A tyrosine on an exposed strand, offering both its backbone and its ring to a partner, marked this site on the peptidase C39-like domain-containing protein from Streptomycetaceae.

Target sequence: MQAQQQSNWCWAAGGNTIAAYYGYSYSQNQFCNAAFGRSVNSTCPNSQASLAEVQNALYWIGINPGSYVSGYLRYATVQGEIDAGRPVETRIQWSSGGGHMNVLYGYDSGNNWLYWGDPWPSNYRYNWGDYNYYVSNGSFSWTHSLYRIGA

Starting minibinder, 92 residues: MKKKKKKKRKKINEILKELKELAKESGGDGVIEILIPEVDEEGEESEITSISLDSSKPSSKEAVKKLEELLRELNEAELEEERERERERERQ

The two are predicted to dock like this:
């Protein structure tokens, strides 16, 4: 899981982590430029983006950009993605305002857990916990999903 | 940080090797599926590998503990890297 290189690039760090998982070697700046249709080696602005921009970059790289949906995924759907070797990018909404993006990289069905990567530089990079907690809790809720990446 | 970083990477790689061996013993039909980053000799994350565990088997309990040890070691390494980047910014 990559640490984000700019303060608004959780989306780029998440998407570029998945691209690196599939064997591509791009920088987050290149990922950002691809997402916005910019010259690949220009300096990309430190801008927020949605999972749609993640899809644009993945498509440009040559990875099936998957399905962008509103809402969280059912646990069985996440299991199906991980079993197929496909990480999932998620967007969460903070109760305090604003959003963030993480990458689901595993599950433990015996404990009803997910494993997720967080690109925020000062946070624990590798996290795990209850699926129902990740869907909704006092701090955040899971609002959007990008899955079937590389399918 | 050269000597300390190299020692930390060696430890992480040893834990990952042990985890892979324990996962093979579980037979790979997992209740637990993890896509774990591999770390090269220089500490760069080069790829993510799949590890599958059947948590109902006794060897899988040891593998789960090893997985948690690996993830904690990776988290410590990442936080130390961030603290170093912060120190470099403060010197400039």
């Amino acid at each position: 899981m990559q640490a984000q290189q700019q303060s608004n690039w959780c989306w780029a760090a998440g998407g570029n982590t998945i691209a690196a998982y599939y064997g591509y070697s791009y920088s987050q700046n290149q990922f950002c430029n691809a997402a916005f249709g910019r010259s690949v080696n220009s300096t990309c602005p430190n801008s927020q983006a949605s999972l749609a921009e993640v899809q644009n970059a993945l498509y440009w790289i040559g990875i099936n950009p998957g399905s962008y949906v509103s809402g969280y995924l059912r646990y069985a759907t996440v299991q199906g993605e991980i079993d197929a070797g496909r990480p999932v990018e998620t967007r969460i909404q903070w109760s305090s305002g604003g959003g963030h993006m993480n990458v689901l990289y595993g599950y433990d069905s015996g404990n009803n857990w997910l494993y997720w990567g967080d690109p925020w530089p000062s946070n624990y990079r590798y996290n795990w916990g209850d699926y129902n907690y990740y869907v909704s809790n006092g701090s955040f809720s899971w609002t959007h999903s990008l899955y079937r990446i590389g399918a | 940080m050269k000597k300390k970083k190299k020692k930390k990477r060696k430890k992480i790689n040893e834990i990952l090797k042990e985890l892979k061996e324990l996962a093979k013993e579980s037979g790979g039909d997992g209740v637990i599926e993890i896509l774990i980053p591999e770390v090269d000799e220089e500490g760069e994350e080069s790829e993510i590998t799949s590890i599958s565990l059947d948590s109902s088997k006794p060897s899988s309990k040891e593998a789960v503990k090893k997985l948690e040890e690996l993830l904690r070691e990776l988290n410590e390494a990442e936080l130390e890297e961030e603290r170093e980047r912060e120190r470099e910014r403060e010197r400039q």

Every structure and binding effect described here was computed, not measured.

That tyrosine was the target's Tyr105. The binder's first strand paired with the backbone of target Tyr105, Tyr107 and Ser109, while its second helix lay across target Tyr115, Tyr126 and Trp128. Each design was made from, and compared with, the best so far, called the working design.

The first design was E45R/L74F/E78M. Binder Glu45, in a loop, had grazed target Met1; on the helix, Leu74 had rested on target Tyr126 and Glu78 had formed a salt bridge with target Arg125. The result was a predicted loss. Arg45 hydrogen-bonded to the backbone of target Gly23, and both helix positions kept their packing. The salt bridge and a strand hydrogen bond to target Ser109 disappeared, either of which may have contributed.

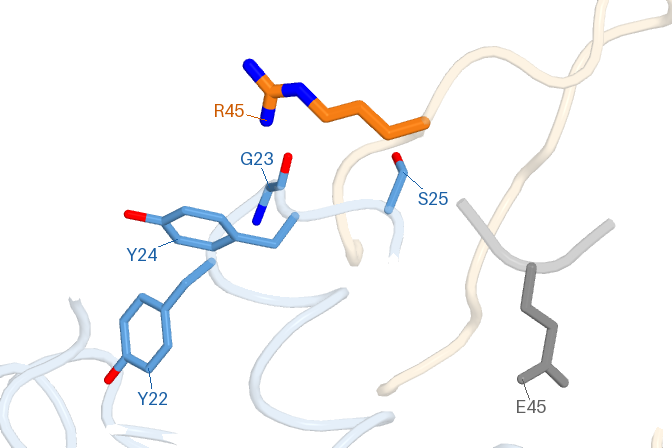
E45R near target Tyr22, Gly23 and Tyr24, with the old side chain gray, the new one orange and target residues blue. Throughout, dashed lines are the polar contacts of just the one model drawn; only those that persist from model to model count as bonds in the text.

L35V shortened a strand leucine that sat among target Tyr21, Ile82, Gly85, Pro87 and Tyr105 and paired with the backbone of the last. A large predicted loss followed, and the binder could not be placed reliably. Valine probably reached too little of this hydrophobic pocket.

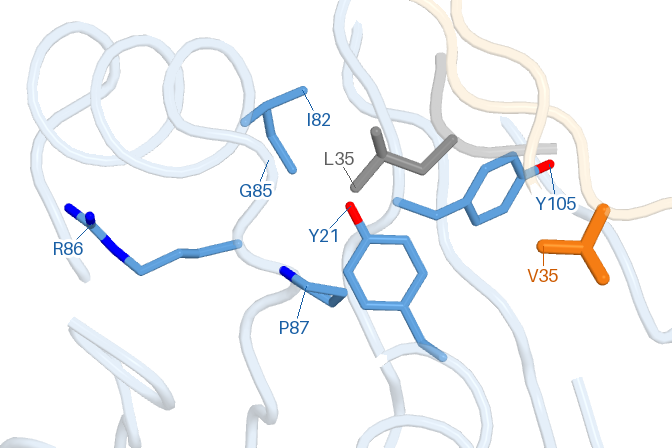
L35V overlaid on the earlier pose, among target Tyr21, Ile82, Pro87 and Tyr105.

L35Y offered the same pocket an aromatic ring. This too gave a large predicted loss, with no dependable model of the complex. Taken with valine, it suggested that the pocket was selective for size and shape.

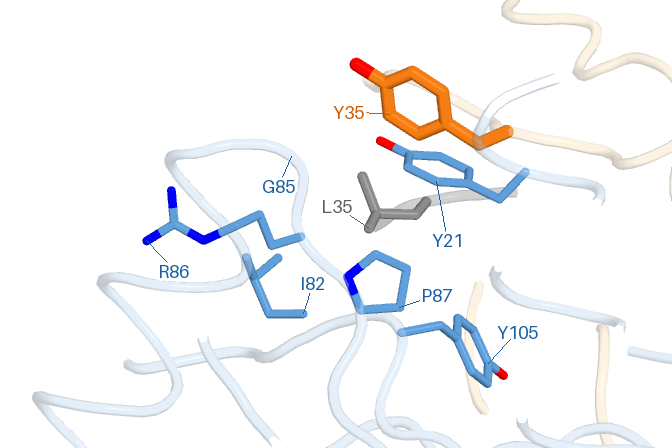
L35Y overlaid on the earlier pose, among target Tyr21, Ile82, Pro87 and Tyr105.

V31R/L35M/N75Y changed that leucine along with binder Val31, which paired with target Ser109, and Asn75, a helix residue hydrogen-bonded to the backbone of target Arg125 and Tyr126. The predicted loss was large. The binding mode became uncertain, and with three contact points altered together, methionine could not be judged separately.

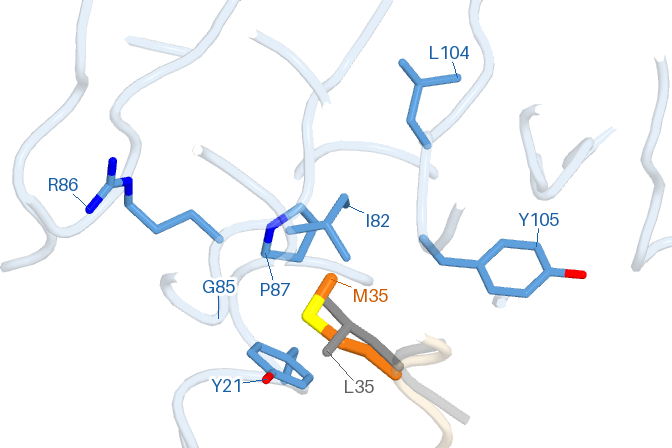
L35M with target Tyr21, Ile82, Pro87 and Tyr105.

E68L replaced a helix glutamate that only brushed target Trp113 and Trp128. It brought a predicted gain and became the working design. Leu68 packed against both tryptophans, whose broad rings likely suited a nonpolar neighbor better than a carboxylate.

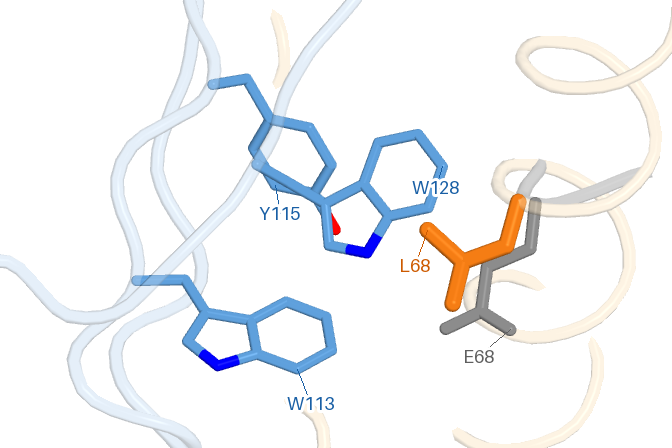
E68L beside target Trp113, Tyr115 and Trp128.

L67Y/N75T/E78H altered three helix contacts: Leu67 against target Tyr115, Asn75 on the target backbone, and Glu78 with target Arg125. The design suffered a large predicted loss. The binder shifted, Tyr67 and His78 found no lasting partner, and Thr75 merely skimmed target Arg125. Binder Leu68 and Leu71 also lost aromatic contacts, suggesting that the helix had been unseated.

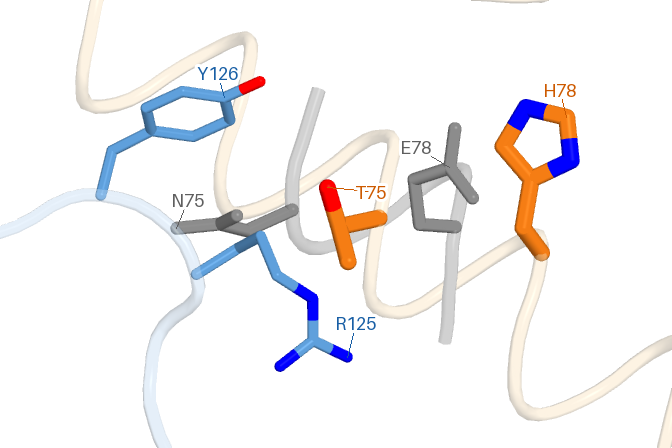
N75T and E78H near target Arg125 and Tyr126.

In D54G/E78S/E82R, the binder's loop residue Asp54 had lightly touched target Asp108 through Gly110, while Glu78 had paired with target Arg125 and Glu82 had met target Pro121. A large loss was predicted, with no trustworthy placement. Removing two acids and adding a positive charge near the target arginine may have been unfavorable, though glycine could also have loosened the loop.

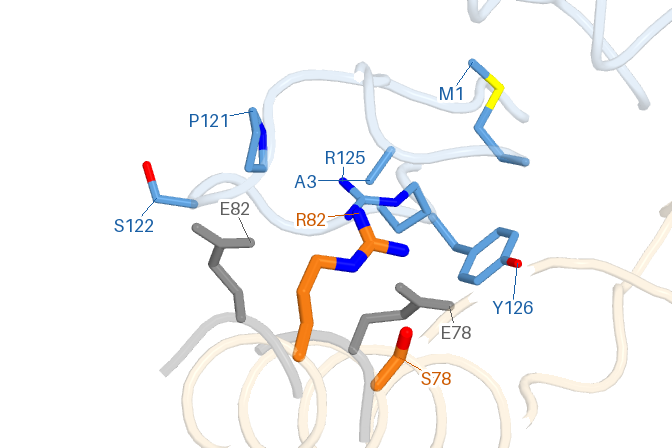
E82R and E78S overlaid on the earlier pose, near target Pro121, Ser122 and Arg125.

L74A/E78K/L79E changed the helix residues facing target Tyr126, Arg125 and the Ser122/Tyr124 pair, respectively. It came out as a predicted loss. In a shifted pose, Ala74 and Lys78 still touched their partners, but Glu79 hardly reached target Tyr124. Reduced nonpolar contact and a lysine beside an arginine were both plausible costs.

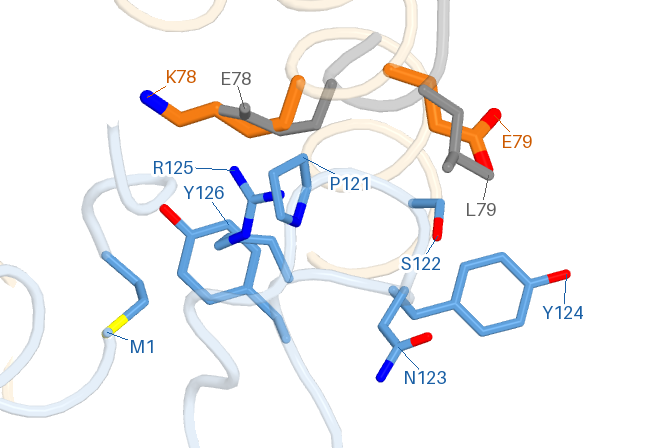
L79E and E78K near target Ser122, Tyr124 and Arg125.

E33K reversed the charge of a strand glutamate that had started near target Asp83 but had no consistent contact in the working design. The outcome was a predicted loss. Lys33 met target Ile82, Asp83 and Tyr107, yet the binder moved and its helix lost contacts with target Trp113 and Tyr115. That trade apparently outweighed any local benefit.

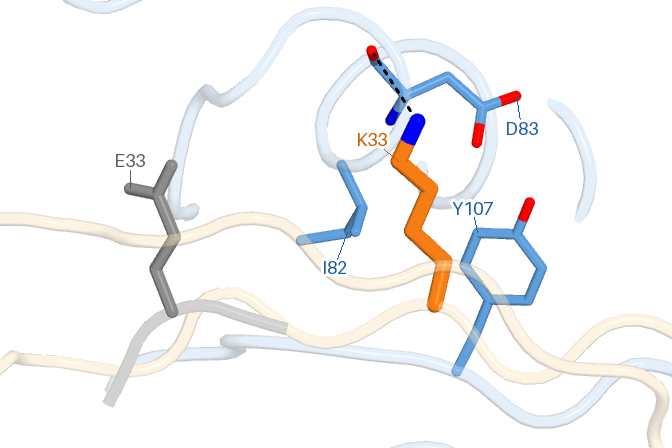
E33K with target Ile82, Asp83 and Tyr107.

E47Q/L67F/L79I involved binder Glu47, on the second strand and hydrogen-bonded to the backbone of target Tyr21, and the helix leucines lying against target Tyr115 and Ser122/Tyr124. Together they produced a predicted loss. Ile79 kept its partners, but the pose changed, Gln47 lost the hydrogen bond and Phe67 made no stable contact. Binder Glu78 also lost its salt bridge. Like tyrosine earlier, phenylalanine may have fitted position 67 poorly, although neither was tested alone.

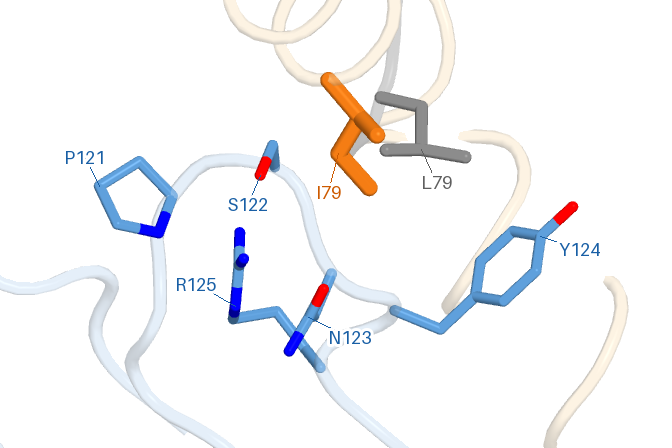
L79I beside target Ser122 and Tyr124.

V31N replaced a strand valine that no longer held a steady contact in the working design. A gain was predicted, and the mutation was carried forward. Asn31 hydrogen-bonded to target Asp108 and restored backbone pairing with target Ser109, while binder Leu35 regained target Ile82 and Gly85. A small polar residue at this polar end of the site probably helped seat the whole strand.

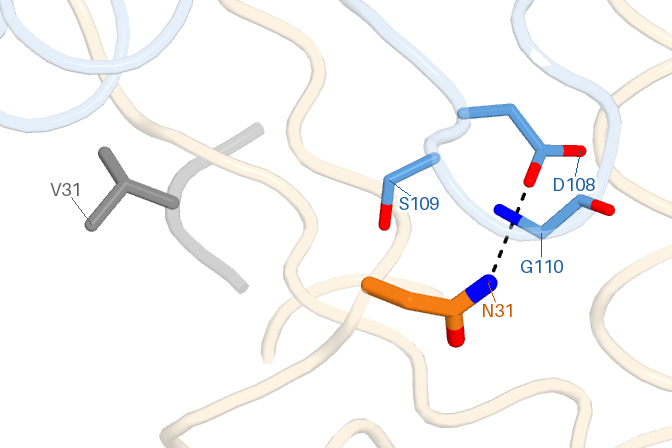
V31N beside target Asp108, Ser109 and Gly110.

S55T/K61R/L74M changed two binder residues without regular partners, Ser55 in a loop and Lys61 on the helix, plus Leu74 against target Tyr126. This led to a large predicted loss. Arg61 formed a salt bridge with target Asp108, which Thr55 grazed, but Met74 lost its contact and binder Leu71 left target Tyr115 and Trp128. New contacts elsewhere on the helix seemingly could not replace that central packing.

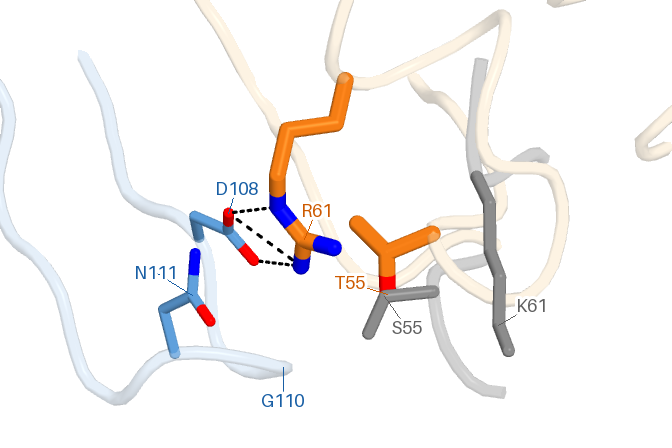
K61R and S55T near target Asp108, Gly110 and Asn111.

P37W put tryptophan in place of a first-strand proline resting on target Tyr21. The prediction was a large loss, and no convincing complex emerged. The indole may have been too bulky, or proline's backbone constraint may have mattered.

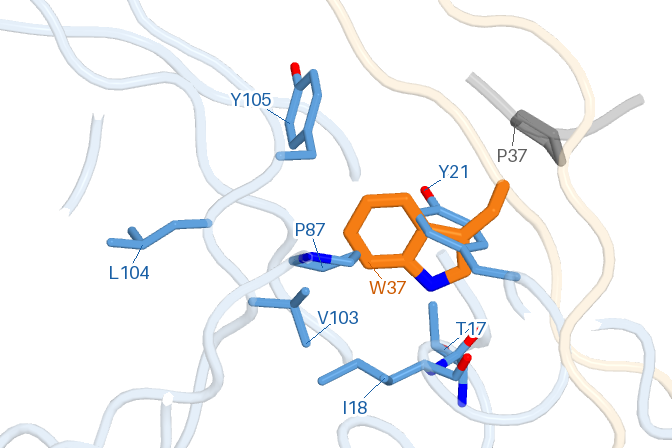
P37W overlaid on the earlier pose, near target Tyr21, Pro87 and Tyr105.

I34V/V64K/L74M combined mutations at binder Ile34, which lay against target Tyr105, Gly106 and Tyr115, at Val64, a helix residue without a steady partner, and at Leu74 on target Tyr126. The combination gave a predicted gain and became the working design. Lys64 formed a salt bridge with target Asp108 and lay against Trp113, a natural use of its charged tip and aliphatic stem. Val34 kept both tyrosines, Met74 held target Tyr126, and binder Glu45 gained contacts with target Met1 and Tyr126. No mutation could be credited alone, and L74M had now appeared in both a loss and a gain.

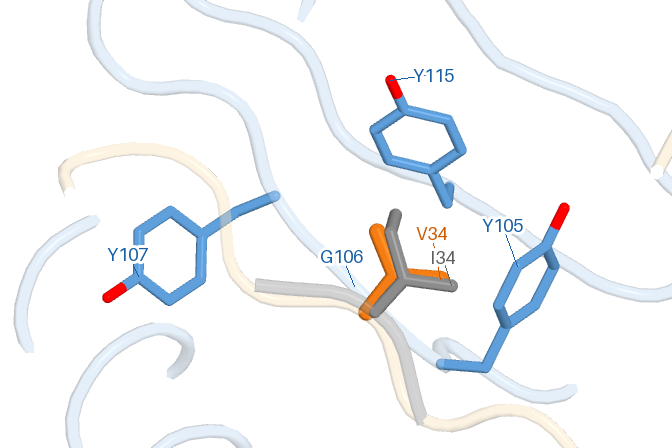
I34V among target Tyr105, Gly106 and Tyr115.

K64S/L68W/E82F removed that lysine and placed rings at binder Leu68, then on target Trp128, and Glu82, on target Pro121. Predicted binding was essentially unchanged, so the working design stood. Ser64 lost the lysine's contacts, whereas Trp68 touched both target tryptophans and hydrogen-bonded to target Tyr115, and Phe82 added target Ser122. The extra packing may have offset the missing salt bridge.

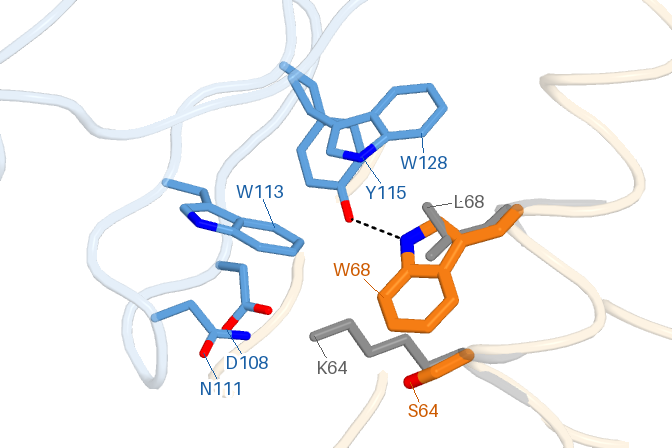
L68W and K64S near target Asp108, Trp113, Tyr115 and Trp128.

N31W/E33M/M74W changed the strand residues paired with target Ser109 and Tyr107, along with the methionine on target Tyr126. It incurred a large predicted loss. Trp74 kept its partner, but the strand was displaced: Trp31 made only glancing contacts, Met33 moved to target Tyr21 and Pro87, and binder Leu35 left target Ile82. The new hydrophobic side chains may have favored a different strand alignment.

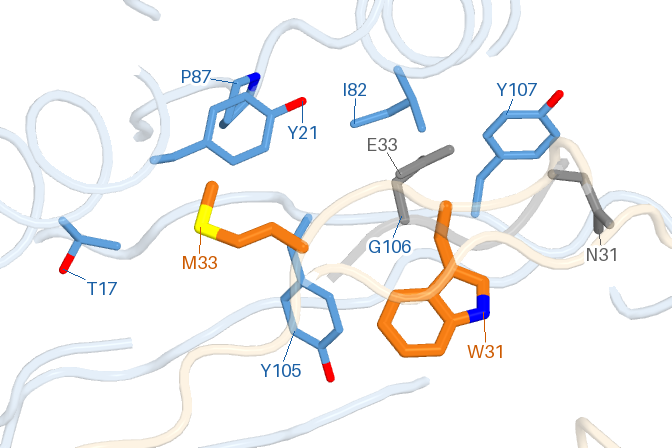
E33M and N31W with target Tyr21, Ile82, Pro87 and Tyr107.

E33K was then tried on the newer working design, where binder Glu33 paired with target Tyr107 and sat near the like-charged target Asp83. Neither gain nor loss was predicted, and it was not kept. Lys33 retained the backbone pairing and formed a salt bridge with that aspartate. The contacts did not explain the lack of benefit, though exposed salt bridges often contribute little.

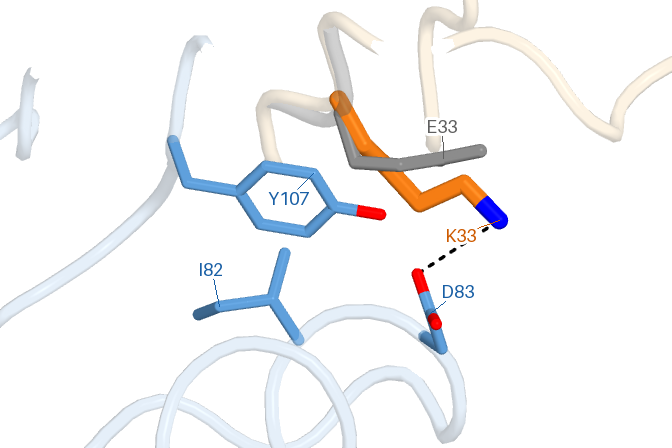
E33K beside target Ile82, Asp83 and Tyr107.

E78Q neutralized the helix glutamate paired with target Arg125. The prediction stayed about level, and the glutamate was retained. Gln78 still lay against the arginine and hydrogen-bonded to it, suggesting that a polar contact could serve without the charge.

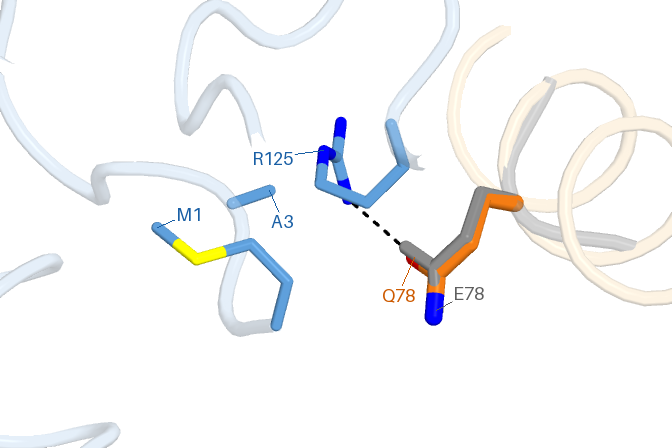
E78Q near target Met1, Ala3 and Arg125.

The best design overall carried V31N/I34V/V64K/E68L/L74M, a large predicted gain over the start, with a confidently modelled interface.

Final sequence: MKKKKKKKRKKINEILKELKELAKESGGDGNIEVLIPEVDEEGEESEITSISLDSSKPSSKEAKKKLLELLREMNEAELEEERERERERERQ

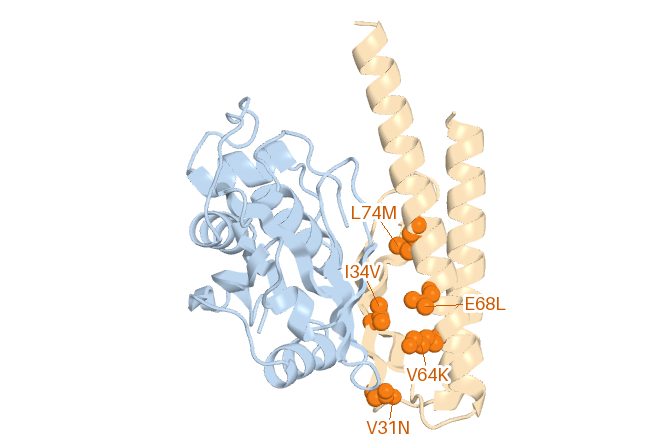
The final complex, with the target pale blue, the binder pale orange and side chains that differ from the start as orange spheres.

The predictions favored a binder that held both its strand pairing and its helix packing. On the strand, that meant leucine at position 35 in the pocket beside target Tyr105, a small polar asparagine at 31, valine or isoleucine at 34, and proline rather than tryptophan at 37. On the helix, leucine at 68 against the target's tryptophan patch had the clearest support. Binder Leu67, Leu71 and the backbone-binding Asn75 were present in every improved design, and Lys64 beside target Asp108 belonged to a favorable combination, though none was tested alone. Position 78 accepted glutamate or glutamine opposite target Arg125.

The predictions disfavored valine or tyrosine at binder position 35 and, less certainly, bulky residues at 31 or rings at 67. They also warned against adding a local contact or salt bridge at the cost of the helix's packing on target Tyr115 and the neighboring tryptophans.